# Editing a nanobody against endoribonuclease YbeY

The target was endoribonuclease YbeY from Berkelbacteria bacterium: MSHVIELVEDVRSPVSHDVLAKHLRQILDANFHQFATVEVLMTTDAKIQELNRIHRAKDTVTDVLSFPTAIDSEQGLVVPELTKTVYLGTIVISIPQAKRQIGHFGQDLSAEVLGLAEHGLRHLLGHDHDEDGQWKE

The starting nanobody, numbered sequentially along the chain like the target, was: QVQLQESGGGLVQPGGSLRLSCAASGSLLEYYLVGWYRQAPGKQRELVAAISLLGTTGYADSVKGRFTISRDNAKNTVYLQMNSLKPEDTAVYYCTARTYGTGIQYWGQGTQVTVSS

Co-folded model of the target and the binder:
Amino acid sequence: MSHVIELVEDVRSPVSHDVLAKHLRQILDANFHQFATVEVLMTTDAKIQELNRIHRAKDTVTDVLSFPTAIDSEQGLVVPELTKTVYLGTIVISIPQAKRQIGHFGQDLSAEVLGLAEHGLRHLLGHDHDEDGQWKE
Amino acid sequence: QVQLQESGGGLVQPGGSLRLSCAASGSLLEYYLVGWYRQAPGKQRELVAAISLLGTTGYADSVKGRFTISRDNAKNTVYLQMNSLKPEDTAVYYCTARTYGTGIQYWGQGTQVTVSS
Repeated sequence: MSHVIELVEDVRSPVSHDVLAKHLRQILDANFHQFATVEVLMTTDAKIQELNRIHRAKDTVTDVLSFPTAIDSEQGLVVPELTKTVYLGTIVISIPQAKRQIGHFGQDLSAEVLGLAEHGLRHLLGHDHDEDGQWKE
Repeated sequence: QVQLQESGGGLVQPGGSLRLSCAASGSLLEYYLVGWYRQAPGKQRELVAAISLLGTTGYADSVKGRFTISRDNAKNTVYLQMNSLKPEDTAVYYCTARTYGTGIQYWGQGTQVTVSS
């Protein structure tokens, strides 16, 4: 069994699925002792802004959003039986925003996007929430 | 805010099929974690199936291989195809949509499914 990294591309990813998955699995192996599913969406400014508005009440473009599962992974609805993993959450990256900020995490678009993906995963792994069930960034 | 309306319930014989629909307005279902719950008389509500933001599906063990959740973004609708129905599938079925960050969960009013000879 291994960690499952699903990649969905509204915008072409500058990083291959294999490279992304290898990078994120290394982080998961070091920081999470169950097998996890992590979904990654490479998308537009418009879509990340709308997701930010709906889920965070912030109507702004951002570079990356992390959505931990709020449905309590202990309730047992996991990804399809073939994977048998804990659904850890979803990382959403705006490729246009990553392009505008090259140099923040890496010296080209691929390195920037990998850095954003790592940043998003670390937030999923270190996520905490207050007594009202609100997630903290 | 999203409003949810279930349909497609009814009376069916064991071994039969039904397709439940959950139509949404006010927001797009593709932005939410969407699920189907069911509640039989005298029992706790249980999660039956879910479809994630990116289309990853999950099922309760009791329905795996018989039920399929799907999403039609153009119609802003989520479906539950229920095959090989059994009397123990008898319940009120509820569609839900859930935000990820805030954890707000929206519910439909439910649709009755009855599996009986």

All structures and binding effects described here were computed, and none was measured.

1. The first variant put phenylalanine in place of Tyr31 in CDR1 and valine in place of Thr56 in CDR2. Tyr31 had rested against the target's Lys47, Glu50, Leu51 and Ile54, with a backbone hydrogen bond to His55, while Thr56 had hydrogen-bonded to the target's Glu39. After these edits the binder was predicted to bind more loosely, so the starting sequence remained the working design. The pose shifted, Phe31 had no lasting contact, and Val56 lay against the target's Glu6 and Glu39. Each edit removed a hydroxyl, and either could have been responsible.

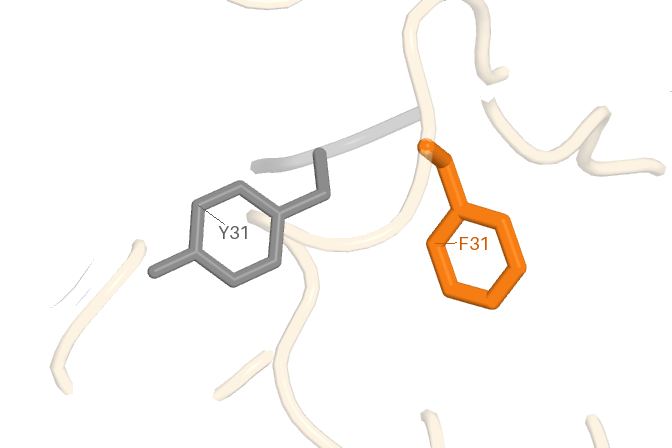
Phenylalanine in place of Tyr31, with the old binder overlaid on the new pose; close-ups show old side chains in gray, new ones in orange and target residues in blue, though none is near enough here. The close-ups each come from a single predicted structure, whose polar contacts are dashed; the text goes by what most predictions agree on, which may be fewer bonds.

2. Arginine went in place of Gly55, a CDR2 residue with no regular target contact. The predicted verdict on binding was no change, and the edit was dropped. The arginine only grazed the target's Glu39, apparently forming no useful salt bridge.

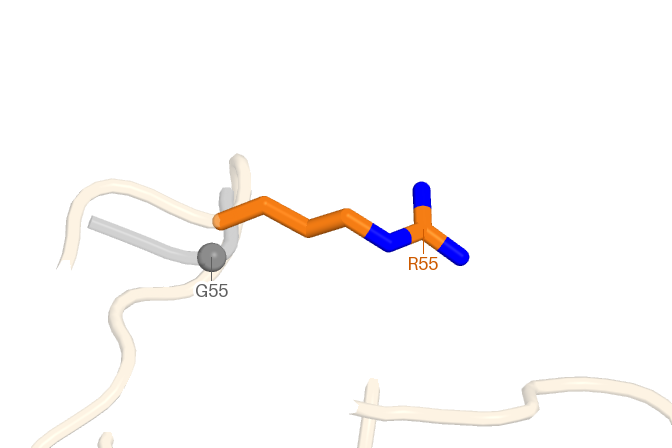
Arginine in place of Gly55, with no target residue near enough to draw.

3. Arginine went in place of Thr102 in CDR3, which had brushed the target's His55. According to the prediction, the binder held the target better, and this became the working design. The pose shifted, but Arg102 found no consistent partner, so the contacts did not explain the gain.

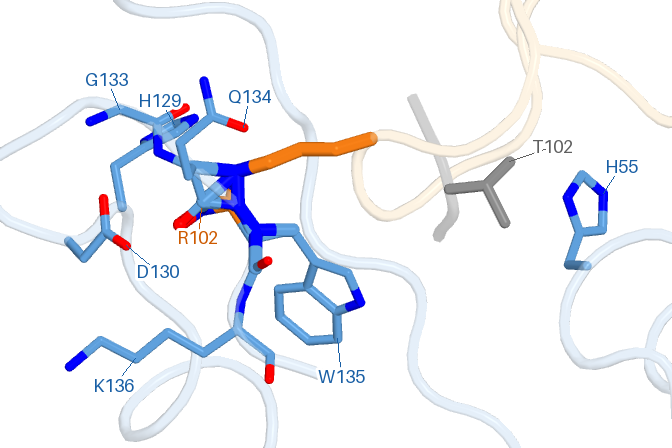
Arginine in place of Thr102, with target residues including His55, Asp130 and Trp135.

4. Tryptophan went in place of Gly58 in CDR2, which had lightly touched the target's Leu77 and Val78. This variant was expected to bind about as strongly and was not kept. In a shifted pose, the indole met the target's Val79 and Leu82. There seemed to be room for bulk beside this hydrophobic loop, but little reward for it.

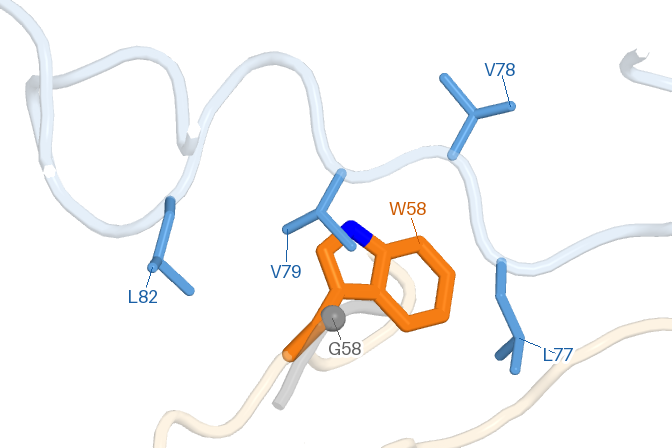
Tryptophan in place of Gly58, beside the target's Leu77, Val78, Val79 and Leu82.

5. Valine in place of Thr56 was tried alone; the threonine had bonded to the target's Glu39 through both side chain and backbone. The variant tied with the working design on predicted affinity and was set aside. The pose shifted and Val56 touched Glu39 without either bond, while the binder's Arg102 reached the target's Ile54, His55 and Ala57. The hydroxyl looked dispensable, which cast suspicion on Phe31 in the first variant.

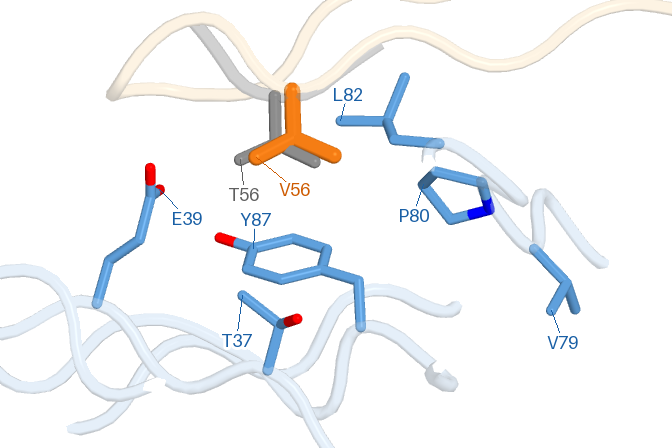
Valine in place of Thr56, with target residues including Glu39 and Tyr87.

6. This variant had isoleucine in place of Leu54 in CDR2 and alanine in place of Gly101 in CDR3. Leu54 had nestled among the target's Val8, Glu39, Val40, Leu41 and Thr90, and Gly101 had skimmed its Pro68. Afterward the binder was predicted to bind less tightly, and both edits were discarded. The pose moved, the isoleucine retained only Glu39 and Thr90, and Ala101 made only glancing contacts. Branching nearer the backbone may have fitted this strand surface poorly, though neither edit was isolated.

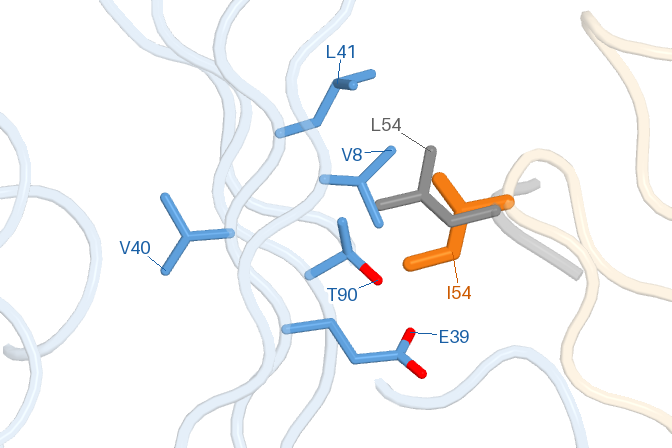
Isoleucine in place of Leu54, with the target's Val8, Glu39, Val40, Leu41 and Thr90.

7. Tryptophan went in place of Tyr100 in CDR3, which had leaned on the target's His55 and Phe67 and bonded to His55 through its backbone. The computed verdict was steady binding, and tyrosine stayed. Despite a shift in pose, Trp100 kept the bond and the Phe67 contact, and reached the target's Pro68. Either aromatic ring seemed to serve.

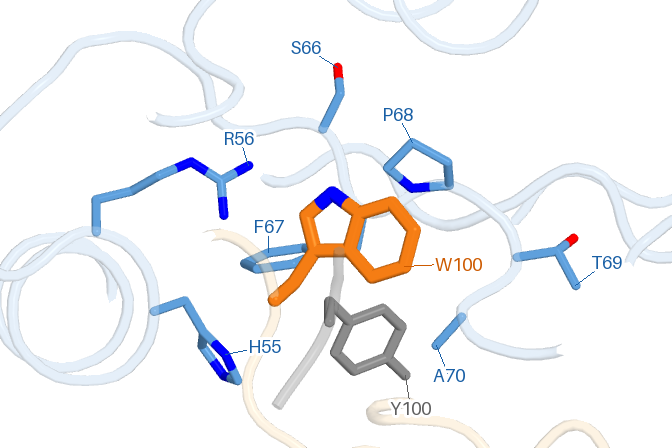
Tryptophan in place of Tyr100, with target residues including His55, Phe67 and Pro68.

8. Leucine went in place of Arg98 in CDR3, which in the working design only brushed the target's His55 and Ala70. The prediction left the binder no better or worse at holding the target, and the edit was not adopted. Leucine made the same faint contacts, suggesting that the charge contributed little.

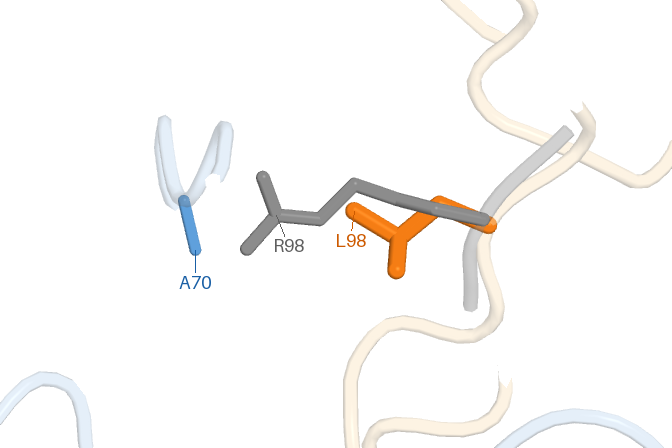
Leucine in place of Arg98, near the target's Ala70.

9. Phenylalanine in place of Tyr31 was paired with leucine in place of Arg102. Tyr31 had lain along the target's helix around Leu51 and Ile54, whereas Arg102 had no steady partner. So edited, the binder was expected to bind far less strongly, and the working design stood. Phe31 again lost contact as the pose shifted, and Leu102 scarcely reached the target's Ala70. The repeated disengagement implicated position 31, although the leucine may have added to the loss.

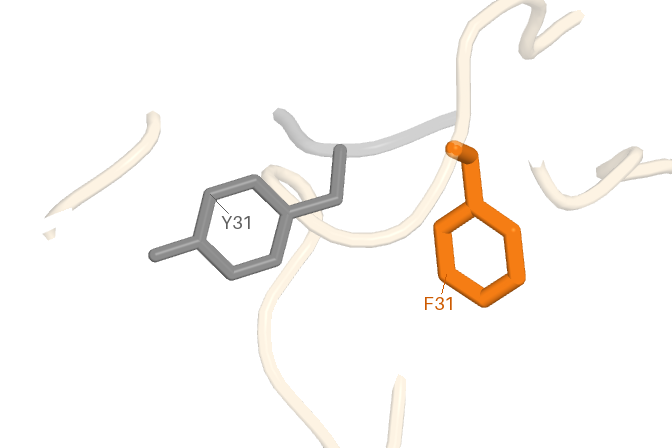
Phenylalanine in place of Tyr31, with the old binder overlaid on the new pose and no target residue near enough to draw.

10. Phenylalanine in place of Tyr31 came next with tryptophan in place of Tyr100. Both tyrosines had backbone bonds to the target's His55, with the first ring against its helix and the second against Phe67. This variant lost heavily to the working design on predicted affinity and was abandoned. In the shifted pose, Phe31 disengaged and Trp100 touched His55 and Phe67 without the bond. Since tryptophan alone had been neutral, the missing Tyr31 hydroxyl was the likelier cause; it may have helped seat the ring beside the helix's charged residues.

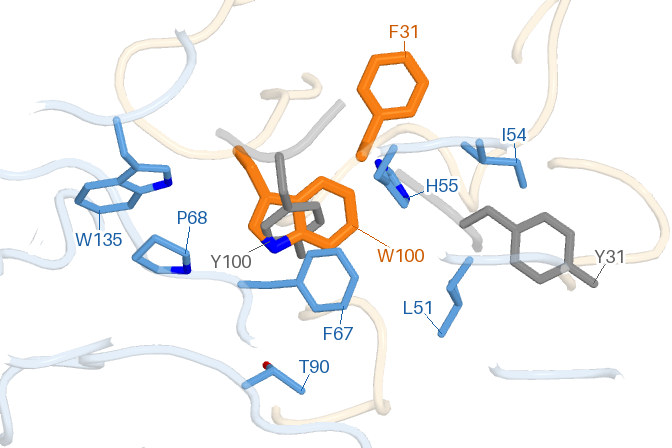
Tryptophan in place of Tyr100 and phenylalanine in place of Tyr31, with target residues including Ile54, His55 and Phe67.

11. Serine went in place of Tyr31, whose ring had covered the target's Lys47, Glu50, Leu51 and Ile54. After this single edit the binder was expected to bind much more loosely, and tyrosine was retained. The pose shifted, and Ser31 kept the backbone bond to the target's His55 but none of the packing. A short hydroxyl-bearing side chain apparently could not replace the ring, so the site seemed to need the whole tyrosine.

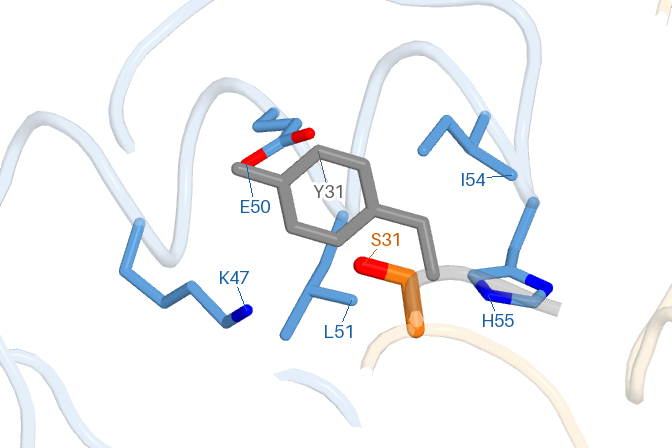
Serine in place of Tyr31, with the target's Lys47, Glu50, Leu51, Ile54 and His55.

12. CDR1 received tryptophan in place of Tyr32 and phenylalanine in place of Leu33. Tyr32 had contacted the target's Ile54, and Leu33 had grazed its Ile71. The modelled verdict was worsened binding, and neither edit was kept. The binder took a different pose, with Trp32 against the target's Thr69 and Tyr87 and Phe33 against its Leu82. The combined bulk may not have fitted the earlier arrangement.

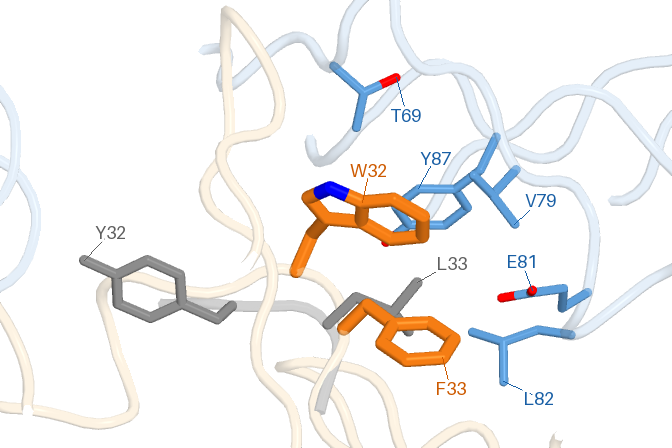
Tryptophan in place of Tyr32 and phenylalanine in place of Leu33, with the old binder overlaid on the new pose and target residues including Thr69, Leu82 and Tyr87.

13. Isoleucine went in place of Leu53 in CDR2, which had bridged the target's Leu51 and Phe67. According to the prediction, this made the binder worse at holding the target, so leucine stayed. Ile53 kept only Phe67, and the binder's Thr56 lost its backbone bond to the target's Glu39. The two side chains are similarly hydrophobic, so shape probably made the difference.

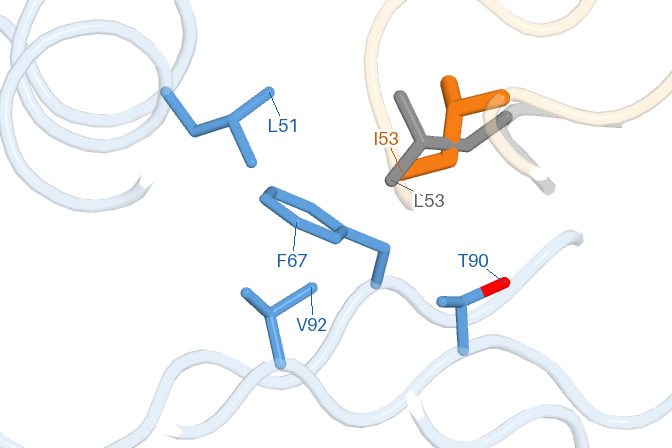
Isoleucine in place of Leu53, with the target's Leu51, Phe67, Thr90 and Val92.

14. This variant had alanine in place of Thr56, which had bonded to the target's Glu39, and glutamine in place of Tyr59, a CDR2 residue skirting the target's Gly76, Val78 and Pro80. It was expected to bind about as strongly and was not carried forward. Ala56 kept the backbone bond and touched the target's Tyr87, while Gln59 brushed Pro80. Neither original side chain appeared essential.

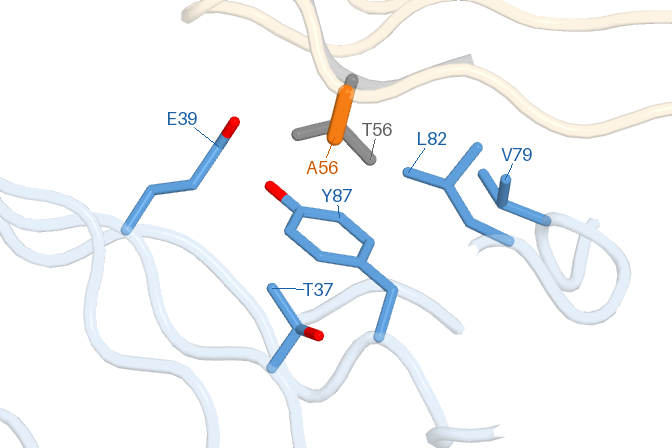
Alanine in place of Thr56, with target residues including Glu39 and Tyr87.

15. Alanine went in place of Ser52 in CDR2, which had hydrogen-bonded to the target's Glu39 and touched its Tyr87. The variant beat the working design on predicted affinity and replaced it. Ala52 still met Tyr87, and the backbones of the binder's Leu54 and Gly55 now bonded to Glu39. Removing the hydroxyl may have let the glutamate settle against the loop's backbone, giving up a side-chain bond for a better fit.

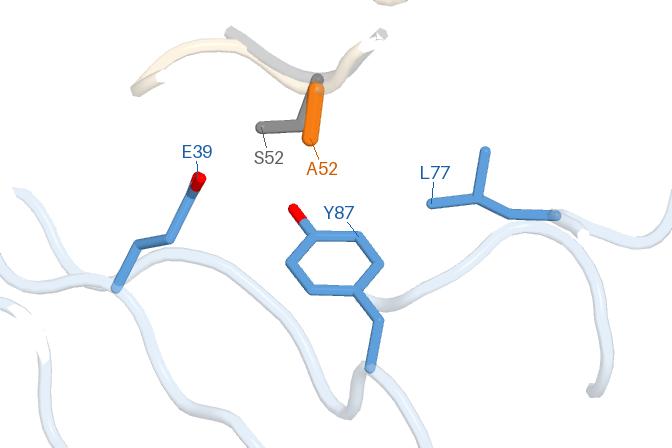
Alanine in place of Ser52, with the target's Glu39, Leu77 and Tyr87.

16. Valine in place of Leu54 was combined with alanine in place of Thr56. Both original residues had bonded to the target's Glu39, and Leu54 had also spanned its Val8, Val40, Leu41 and Thr90. After these edits the binder was predicted to bind more weakly, and the working design was unchanged. Val54 lost Val8, Val40 and its backbone bond, while Ala56 kept its own backbone bond. Because Ala56 had been tolerated earlier, the shorter, differently branched valine was the probable cause.

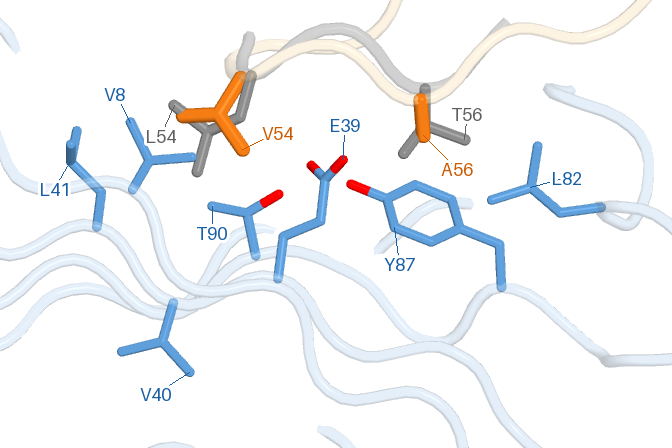
Valine in place of Leu54 and alanine in place of Thr56, with target residues including Val8, Glu39, Leu41 and Tyr87.

17. Methionine went in place of Tyr32 and isoleucine in place of Arg102. Tyr32 had touched the target's Ile54, and Arg102 by now bonded to that residue's backbone and lay against the target's His55 and Arg56. The predicted verdict was improved binding, and this became the working design. Neither new side chain made firm contact, but the pose shifted. The binder's Tyr31 traded its backbone bond to His55 for a hydrogen bond to the target's Glu50, and its Leu33 met the target's Val79 and Tyr87. The gain may have come from this reseating, and neither edit could be credited alone.

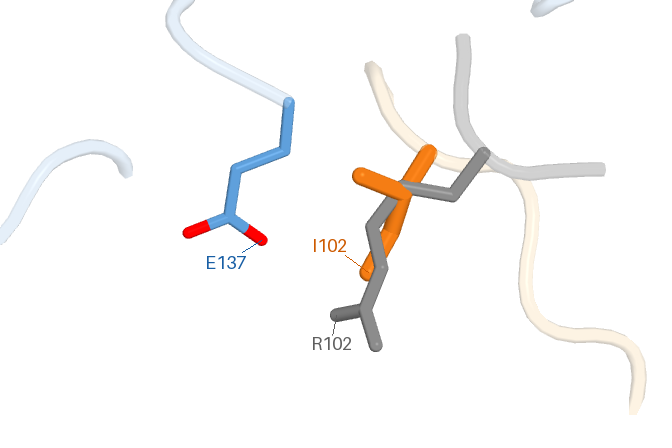
Isoleucine in place of Arg102, with the old binder overlaid on the new pose, near the target's Glu137.

18. Tyrosine went in place of Leu53, which had sat against the target's Phe67 and Thr90 with a backbone bond to Glu39. According to the prediction, the binder became far worse at holding the target, and the edit was discarded. Tyr53 kept those contacts, but the pose shifted; the binder's Tyr31 lost its bond to the target's Glu50, and its Leu33 and Leu47 left the target's Val79. The larger ring probably pushed the rest of the interface out of register.

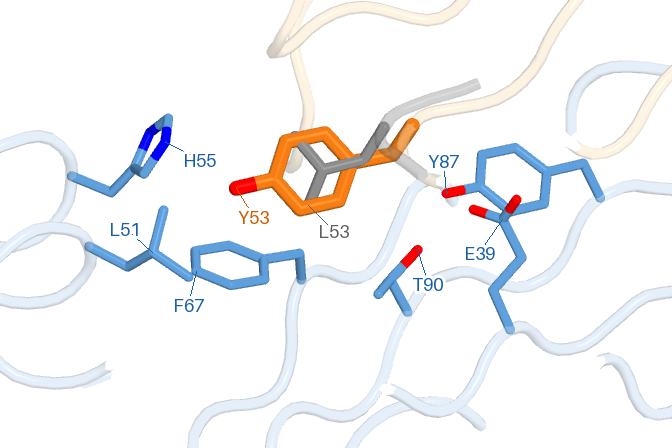
Tyrosine in place of Leu53, with target residues including Glu39, Phe67 and Thr90.

The best design overall came from variant 17, with methionine in place of Tyr32, alanine in place of Ser52 and isoleucine in place of the original Thr102. It had a confidently modelled interface and was predicted to bind far better than the start.

Its sequence was: QVQLQESGGGLVQPGGSLRLSCAASGSLLEYMLVGWYRQAPGKQRELVAAIALLGTTGYADSVKGRFTISRDNAKNTVYLQMNSLKPEDTAVYYCTARTYGIGIQYWGQGTQVTVSS

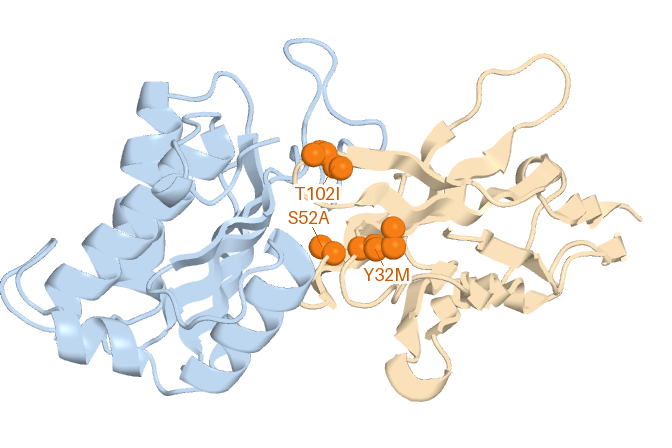
The final complex, with the target in pale blue, the binder in pale orange and side chains that differ from the start as orange spheres.

Against this target, the predictions favored tyrosine at binder position 31, with its ring on the target's Leu51 and Ile54 and a hydrogen bond to Glu50. They favored leucine at binder positions 53 and 54, the first against the target's Phe67 and Thr90 and the second across its Val8, Val40 and Leu41. A small nonpolar residue suited binder position 52, with the backbone of residues 53 to 56 bonding to the target's Glu39. Binder position 100 accepted either tyrosine or tryptophan beside the target's Phe67. The binder's Leu33, Tyr37, Leu47 and Ala50 completed the final interface along the target's loop from Val78 to Pro80, though none was tested alone.

The predictions argued against phenylalanine or serine at binder position 31, isoleucine or tyrosine at 53, probably isoleucine or valine at 54, and enlarging 32 and 33 together. The substitutions tried at binder positions 55, 56, 58, 59 and 98 offered no predicted gain.